# A minibinder for a CheC-like protein

A methionine flanked by polar side chains sits in a helix of the inhibitor of MCP methylation CheC-like protein from Planctomycetia. It offers a flexible, nonpolar surface to a partner, here a helical minibinder of 93 residues.

Target sequence, possibly one domain of the protein: MISTEDILTITENVFTTMIDSPVELDNDESDLAAHAPITGCVQIAGEWSGAVLVQTTGDFATQAASKMLMLDQAEVCIEDRQDTMAEIANMIGGNIKSLVPGPSTLSLPTVTTGEDFDIRIFGTTVENSVAMTANGQQLKVIVCRGCE

Starting binder: ENFMVEFVEFLRRLAEEQDDEEIKEFLERRIAFLKKMPKRRKDPSDAKRYALALLQQLHHQFNSSLAKQLLDFFKDYYSDDDIEEFESIVESR

Backbone model:
Amino acid sequence: MISTEDILTITENVFTTMIDSPVELDNDESDLAAHAPITGCVQIAGEWSGAVLVQTTGDFATQAASKMLMLDQAEVCIEDRQDTMAEIANMIGGNIKSLVPGPSTLSLPTVTTGEDFDIRIFGTTVENSVAMTANGQQLKVIVCRGCE
Amino acid sequence: ENFMVEFVEFLRRLAEEQDDEEIKEFLERRIAFLKKMPKRRKDPSDAKRYALALLQQLHHQFNSSLAKQLLDFFKDYYSDDDIEEFESIVESR
Repeated sequence: MISTEDILTITENVFTTMIDSPVELDNDESDLAAHAPITGCVQIAGEWSGAVLVQTTGDFATQAASKMLMLDQAEVCIEDRQDTMAEIANMIGGNIKSLVPGPSTLSLPTVTTGEDFDIRIFGTTVENSVAMTANGQQLKVIVCRGCE
Repeated sequence: ENFMVEFVEFLRRLAEEQDDEEIKEFLERRIAFLKKMPKRRKDPSDAKRYALALLQQLHHQFNSSLAKQLLDFFKDYYSDDDIEEFESIVESR
């Protein structure tokens, strides 16, 4: 079982190092749809199978891309945001993969925008979903377990 | 001579030395991402945040030997203060 504490610790490590952004739990369950969310997803396949989704606001994705790619925020395009969210999903998903019983592999990431309202990994159920905030922006990390 | 070019080349050589396809794929993804950084970014300071994250990932997800090889490469480019910070990552549990 991937715990809330595991997800928070992993997310803090990635966000602090890659984008210098502290992360806190968000118990208010804010509505990400109101902020044009962007989602990065990686799949874990093996003895433990499932998916890791990292969902945040378009504004945060722009801030993250600006810091990671050394661009002014006005220069950040949609491809930059997508690449950045893919990298964040790689890092968080890779750390979560290290916690699941092995052996397993990590897929290439996919990224979707907020115009895709309800993103589900077909054939999975949510094992844990942790809502957080990073630099005043909504963030959610969702761990899905595959069908058995 | 551009630090980012040397960094990408080091990661490529490291990937070529690996038998483990997971490690090769991980490193190739890092190479692809680094190539998207603006070409005018030449100094090690431009990549410090990513370098720290990469060391963490290698250490925690794979093994300390890979992380230490990358750290050894960084010793030619980063300040003593930066290297001390990087070393703390590789020596953690």

All structures and effects described here are computed, with the interface assessed in models and nothing measured. Each variant carries substitutions in the binder and is compared with the working design, the best up to that point.

That methionine is the target's Met91. At the start, the binder's helix 3 lies against it and the target's Thr17 and Met18, while helix 2 runs from the target's Lys97 past Glu87 to Leu69.

## Helix 2 and the target's strand

The first variant is Arg29Ser, in helix 2. The arginine hydrogen-bonds to the backbone of the target's Leu106 and Ser107 and leans on Leu108. Predicted affinity is lower, and the binder cannot be placed reliably. Serine is too short to make the same bonds, which may matter when nothing compensates.

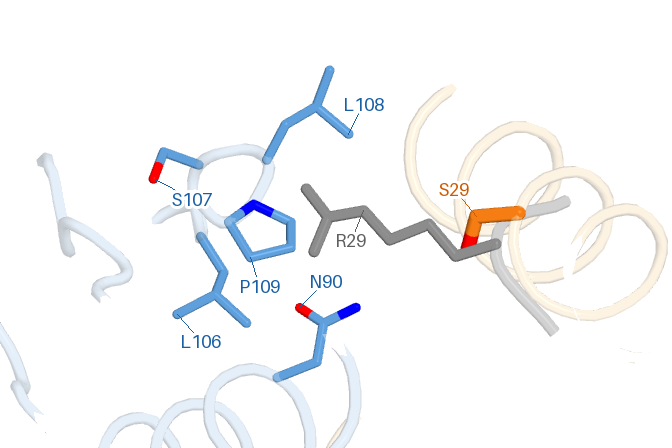
Arg29Ser near the target's Leu106, Ser107 and Leu108, with the old side chain gray, the new one orange and target residues blue. Each close-up shows one of several predicted models, with close polar atoms joined by dashes; the text follows the consensus of the predictions, so the two can differ.

Next, Arg29Phe accompanies Glu25Arg and Asp46Trp. Glu25, in helix 2, only grazes the target's Leu106 and Leu108, and Asp46, in helix 3, grazes its Met70. This variant is a poorer predicted binder, with no dependable binding geometry. Phenylalanine cannot donate hydrogen bonds to the strand, though either other substitution could be responsible.

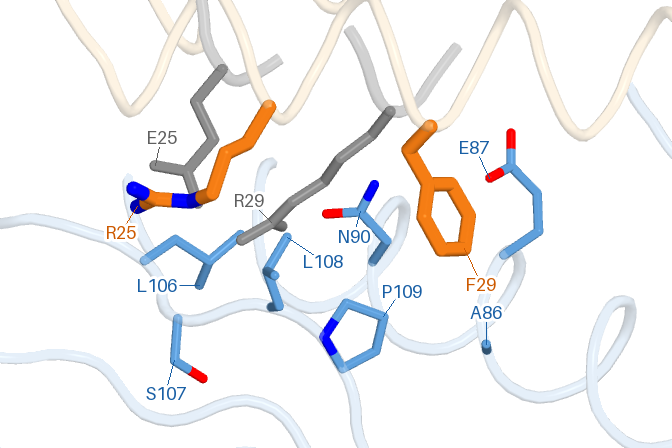
Arg29Phe and Glu25Arg beside the target's Asn90 and Leu106 to Pro109.

Arg29Tyr and Asp46Tyr revisit two of those positions, together with Gln61Thr in helix 3, where glutamine lightly touches the target's Gly94, Lys97 and Ser98. The combination ranks lower, and its placement is uncertain. Aromatic rings at 29 and 46 may fit poorly, but neither is tested alone.

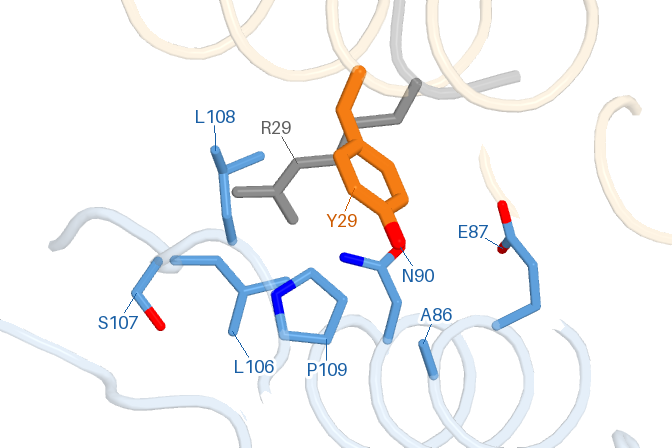
Arg29Tyr beside the target's Glu87, Asn90 and Leu106 to Pro109.

Glu22Asp shortens a helix 2 side chain that forms a salt bridge with the target's Lys97 and rests against Thr105. It is predicted to boost binding and enters the working design. Aspartate keeps the bridge but leaves Thr105. Elsewhere, the binder's Arg30 meets the target's Met91, Arg40 pairs with its Glu75, and Arg49 bonds to its Thr16 backbone. The shorter tether may let the whole binder settle more favorably.

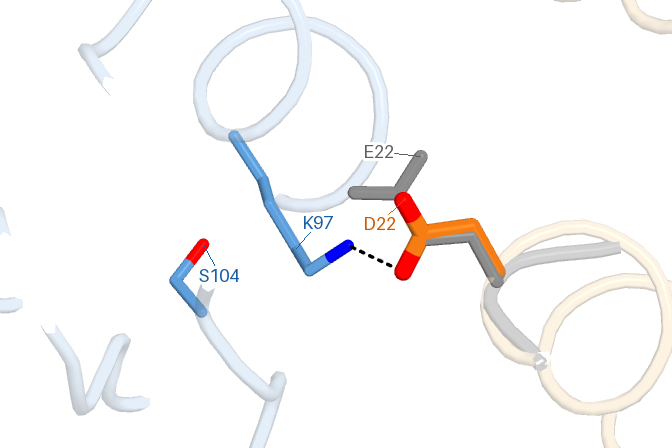
Glu22Asp near the target's Lys97 and Ser104, with the old binder laid onto the new pose.

## Helix 3 and the central polar contacts

Leu54Met and His60Ile alter two helix 3 residues that have no persistent contact with the target. The variant is expected to be a stronger binder, and both substitutions are kept. Met54 stays clear of the target, while Ile60 brushes its Asn13 and Asn95. The binder's Leu52 now rests on the target's Thr17, and Gln61 on its Asn95. An indirect adjustment of helix 3 is plausible, though the credit cannot be divided.

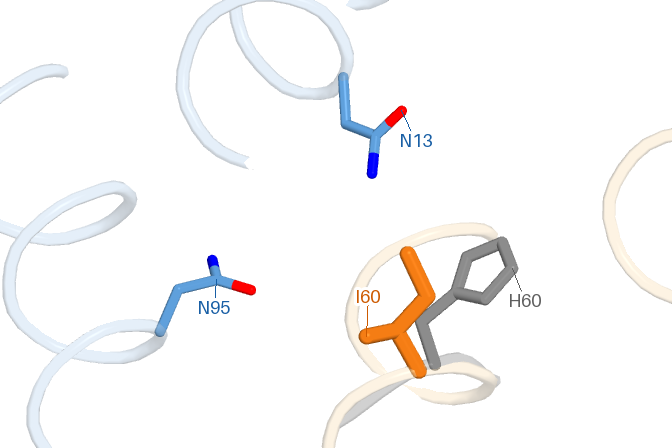
His60Ile beside the target's Asn13 and Asn95.

Arg29Lys and Arg30Lys preserve charge in helix 2. By now Arg29 bonds to the target's Asn90 as well as the strand, and Arg30 pairs with its Glu87 while lying on Met91. The pair is predicted to diminish binding. Lys29 only skims Leu108, and Lys30 keeps the salt bridge without touching Met91. The binder shifts, gaining some contacts but losing the bridge from its Asp22 to the target's Lys97. Lysine's single amino group probably cannot reproduce the contacts of arginine's broad, flat guanidinium.

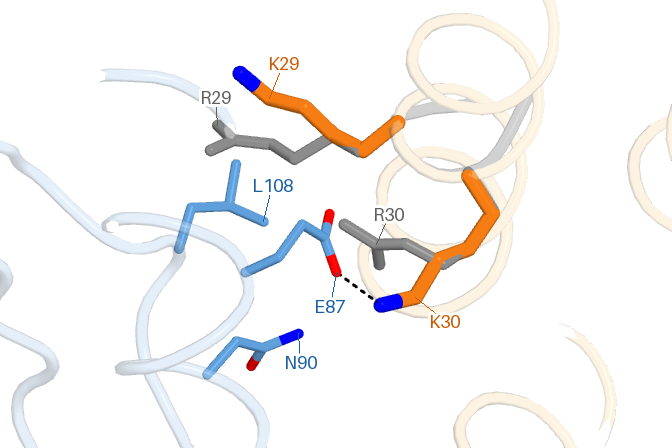
Arg29Lys and Arg30Lys near the target's Glu87, Asn90 and Leu108, with the old binder laid onto the new pose.

## The flank around the target's Leu69 and Thr17

Phe26Trp, Lys36Tyr and Leu52Lys come together. In helix 2, Phe26 grazes the target's Met91 and Lys36 pairs with its Asp83; in helix 3, Leu52 covers its Thr17. Predicted affinity is much lower. Trp26 and Lys52 make no lasting contact, and Tyr36 only brushes Asp83. The binder's Arg49 trades the backbone of the target's Thr16 and Thr17 for that of Lys67, and Phe33 leaves the target's Leu69. Losing both a charge pair and nonpolar cover likely loosens this flank.

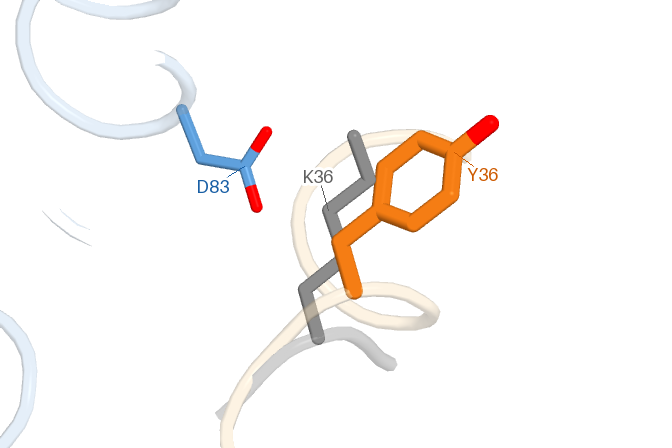
Lys36Tyr beside the target's Asp83.

Another variant combines Phe33Leu, Lys36His and Ala53Glu. Phe33, in helix 2, nestles among the target's Met68, Leu69, Asp83 and Glu87, near the Lys36 salt bridge, and Ala53, in helix 3, fits against its Thr17 and Met18. The design ranks far lower and yields no trustworthy complex. Plausible causes include the lost ring, the lost positive charge and a carboxylate forced against a largely nonpolar surface.

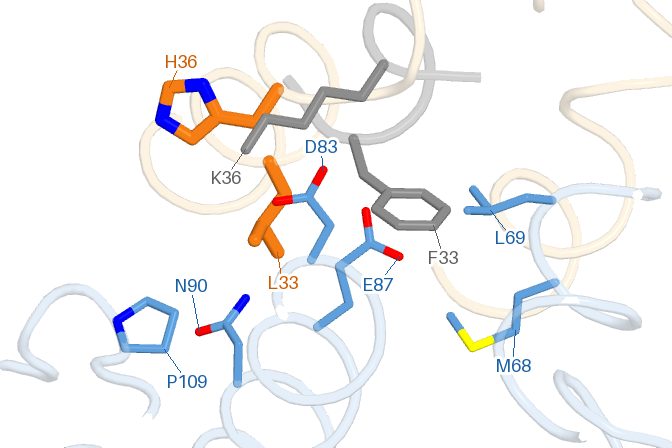
Phe33Leu and Lys36His near the target's Met68, Leu69, Asp83 and Glu87.

Arg40Tyr replaces a loop residue paired with the target's Glu75, while Leu52Asn replaces the leucine on its Thr17. The result is expected to be a weaker binder. Tyr40 just reaches the target's Met70, and Asn52 makes only glancing contact with Thr17. The binder's Gln56 gains a hydrogen bond to that threonine, but Arg49 loses its backbone bonds there and its contact with the target's Asp20. The few gains apparently fail to repay these losses.

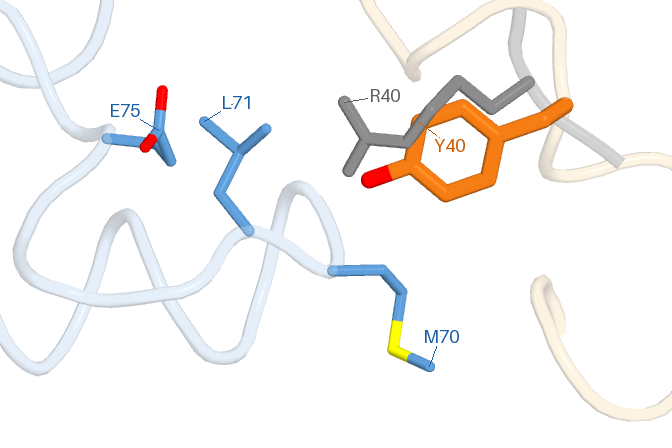
Arg40Tyr near the target's Met70, Leu71 and Glu75.

## Around the target's Asn90 and Asn95

Glu25Lys, Arg30Ile and Gln61Asn span both contacting helices. Glu25 grazes the target's Leu106, Arg30 engages its Glu87 and Met91, and Gln61 rests on its Asn95. This is a far poorer predicted binder, for which no credible placement emerges. Isoleucine cannot pair with Glu87, and lysine at 25 may be repelled by the target's Lys97, but the effects are not separated.

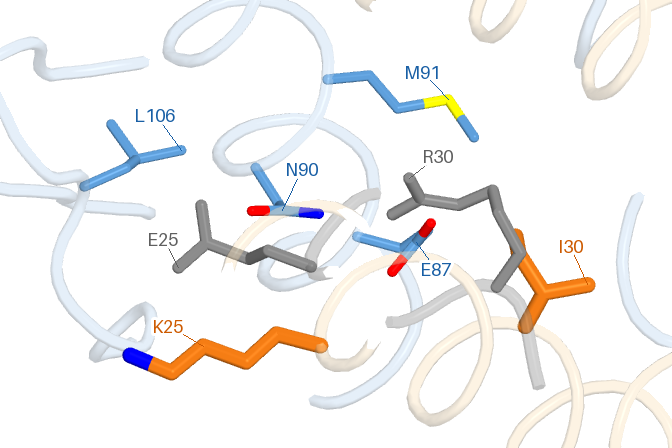
Arg30Ile and Glu25Lys near the target's Glu87, Asn90, Met91 and Leu106.

Glu25Trp and Ile60Gln exchange two peripheral residues, one lightly touching the target's Leu106, the other its Asn13 and Asn95. Predicted affinity falls sharply. Trp25 merely skims the target's Leu106 to Leu108, and Gln60 touches the same asparagines as before. The binder's Gln61 gains contact with the target's Gly94, and Arg49 loses its bond to Thr16. These modest changes do not explain so large a drop.

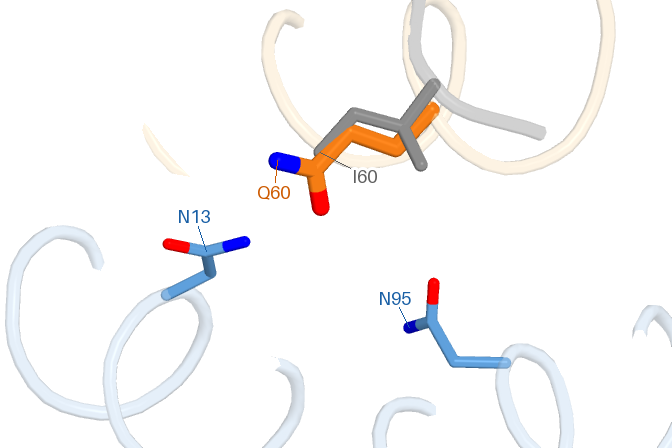
Ile60Gln beside the target's Asn13 and Asn95.

Phe10Tyr, Arg29Ala and Gln61Arg follow. Phe10, in helix 1, has no stable target contact; Arg29 bonds to the target's Asn90 and strand, and Gln61 lies on its Asn95. The variant ranks higher and becomes the working design. Tyr10 remains off the interface, and Ala29 just brushes the target's Glu87 and Asn90. Arg61 lies along its Gly94 and Asn95, bonding to the Gly94 backbone and to Ser98.

The binder's Glu25 now bonds to the target's Leu106 backbone and pairs with Lys97, while Arg30 bonds to Asn90. These neighbors seem to take over from Arg29 as Arg61 adds an anchor, which could explain why alanine is accepted here although serine alone was not. No single substitution can be credited.

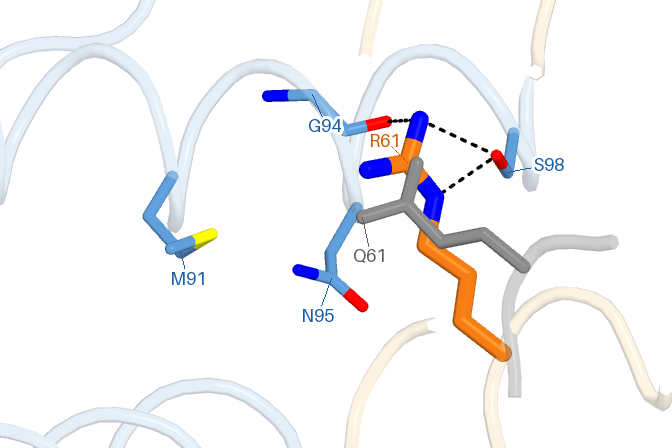
Gln61Arg beside the target's Met91, Gly94, Asn95 and Ser98.

Asp46Glu, Leu52Asp and Arg61Ala all fall in helix 3. Asp46 grazes the target's Met70, Leu52 covers its Thr17, and Arg61 holds its Gly94 and Ser98. The variant is expected to be a much weaker binder, and its position on the target is unresolved. Alanine cannot make arginine's hydrogen bonds and aspartate is poor nonpolar cover, so the helix may lose support at both ends.

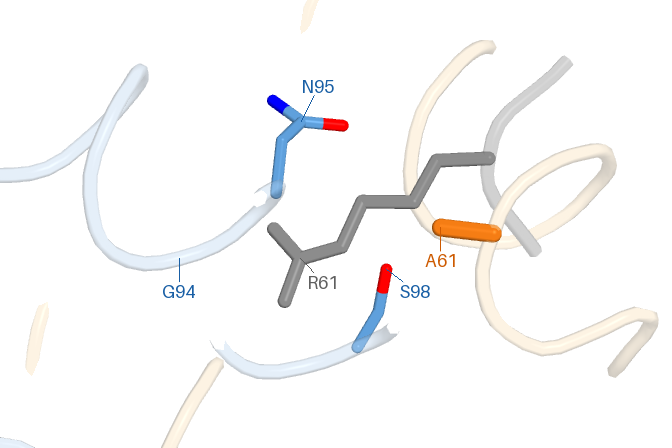
Arg61Ala near the target's Gly94, Asn95 and Ser98.

## The center, over the target's Met18 and Met91

Gln57Asn shortens a helix 3 residue that lies on the target's Met91 and bonds to its Asn95. With it come Gln18Thr in a loop and Asp80Glu in helix 5, neither position in sustained contact with the target. Predicted affinity is lower. Asn57 keeps both interactions and the other two remain apart from the target, so the contacts leave the decline unexplained.

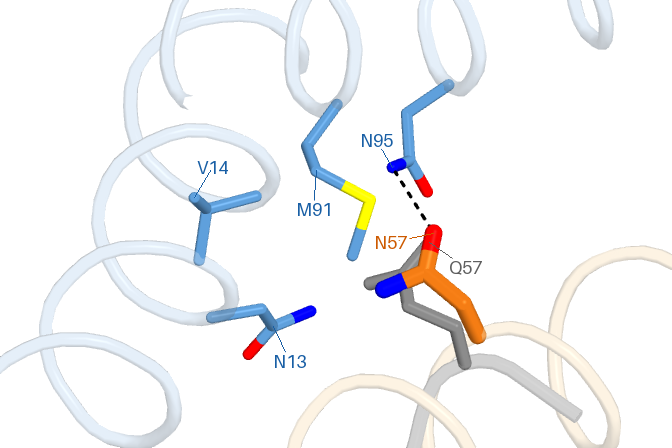
Gln57Asn among the target's Asn13, Val14, Met91 and Asn95.

Ala53Met enlarges the residue against the target's Thr17 and Met18, and Leu66Val alters a helix 4 position off the interface. The pair ranks far lower. Met53 touches the target's Met18 and Met91 but not Thr17. The binder's Leu52 also leaves Thr17, and Glu25 and Arg49 lose bonds to the target's Leu106 and Thr16. Added bulk probably wedges the surfaces apart, although Val66 could disturb the fold.

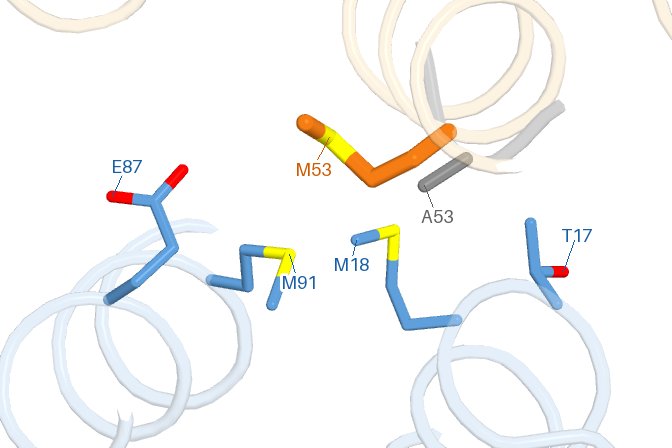
Ala53Met among the target's Thr17, Met18, Glu87 and Met91.

Arg30Lys returns, now with Ile83Ala in helix 5, away from the target. Arg30 pairs with the target's Glu87, bonds to Asn90 and lies on Met91. The variant is predicted to diminish binding greatly. Lys30 keeps the polar contacts but again leaves Met91. The binder's Tyr50 and Gln56 gain contacts, while Glu25 and Arg61 lose bonds to the target's Leu106 and Ser98. Arginine's shape appears to matter beyond its charge, though Ala83 may also weaken the binder's own packing.

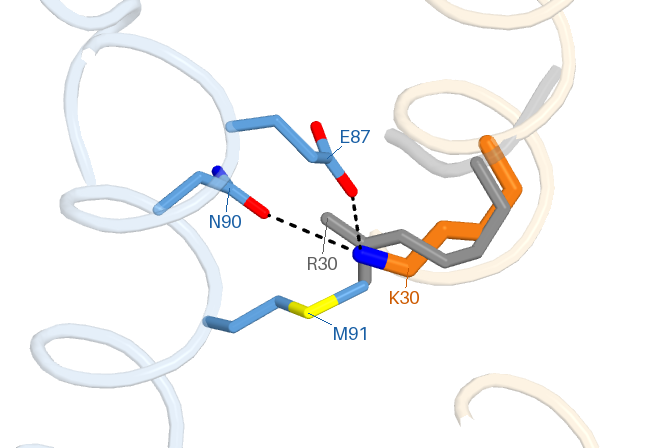
Arg30Lys beside the target's Glu87, Asn90 and Met91.

## The interface as a whole

The best design overall carries Phe10Tyr, Glu22Asp, Arg29Ala, Leu54Met, His60Ile and Gln61Arg. It is a far better predicted binder than the starting design, with a confidently modelled interface.

Final binder: ENFMVEFVEYLRRLAEEQDDEDIKEFLEARIAFLKKMPKRRKDPSDAKRYALAMLQQLHIRFNSSLAKQLLDFFKDYYSDDDIEEFESIVESR

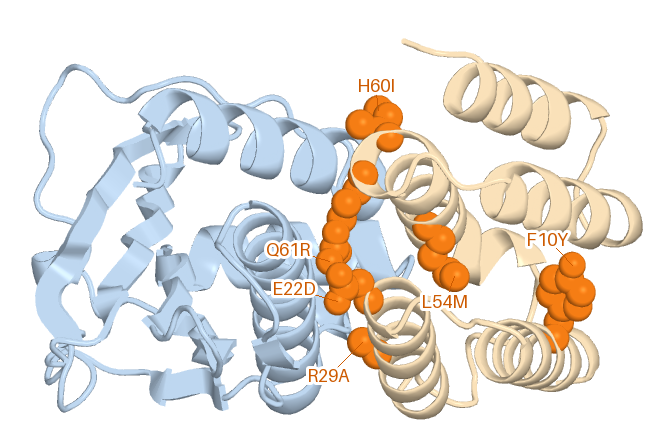
The final complex, with the target pale blue, the binder pale orange and side chains that differ from the start as orange spheres.

The predictions favor close nonpolar cover of the target's Thr17, Met18 and Met91, supplied by the binder's Phe26, Tyr50, Leu52 and a small Ala53. An aromatic Phe33 and Met37 extend that cover to the target's Leu69.

Around this center, they favor arginines that make several kinds of contact: binder position 30 with the target's Glu87, Asn90 and Met91, position 49 with its Thr16, Thr17 and Asp20, and position 61 with its Gly94, Asn95 and Ser98. Acidic Asp22 and Glu25 on the binder complement the target's Lys97, while Gln56 and Gln57 bond to its Asn13 and Asn95. Position 29 can be small when its neighbors supply the hydrogen bonds.

The models argue against replacing the binder's Arg30, adding bulk or charge at 53, placing polar residues at 52, and giving up the acid at 25 or the positive charge at 36. These cautions come from combined substitutions, so each is provisional.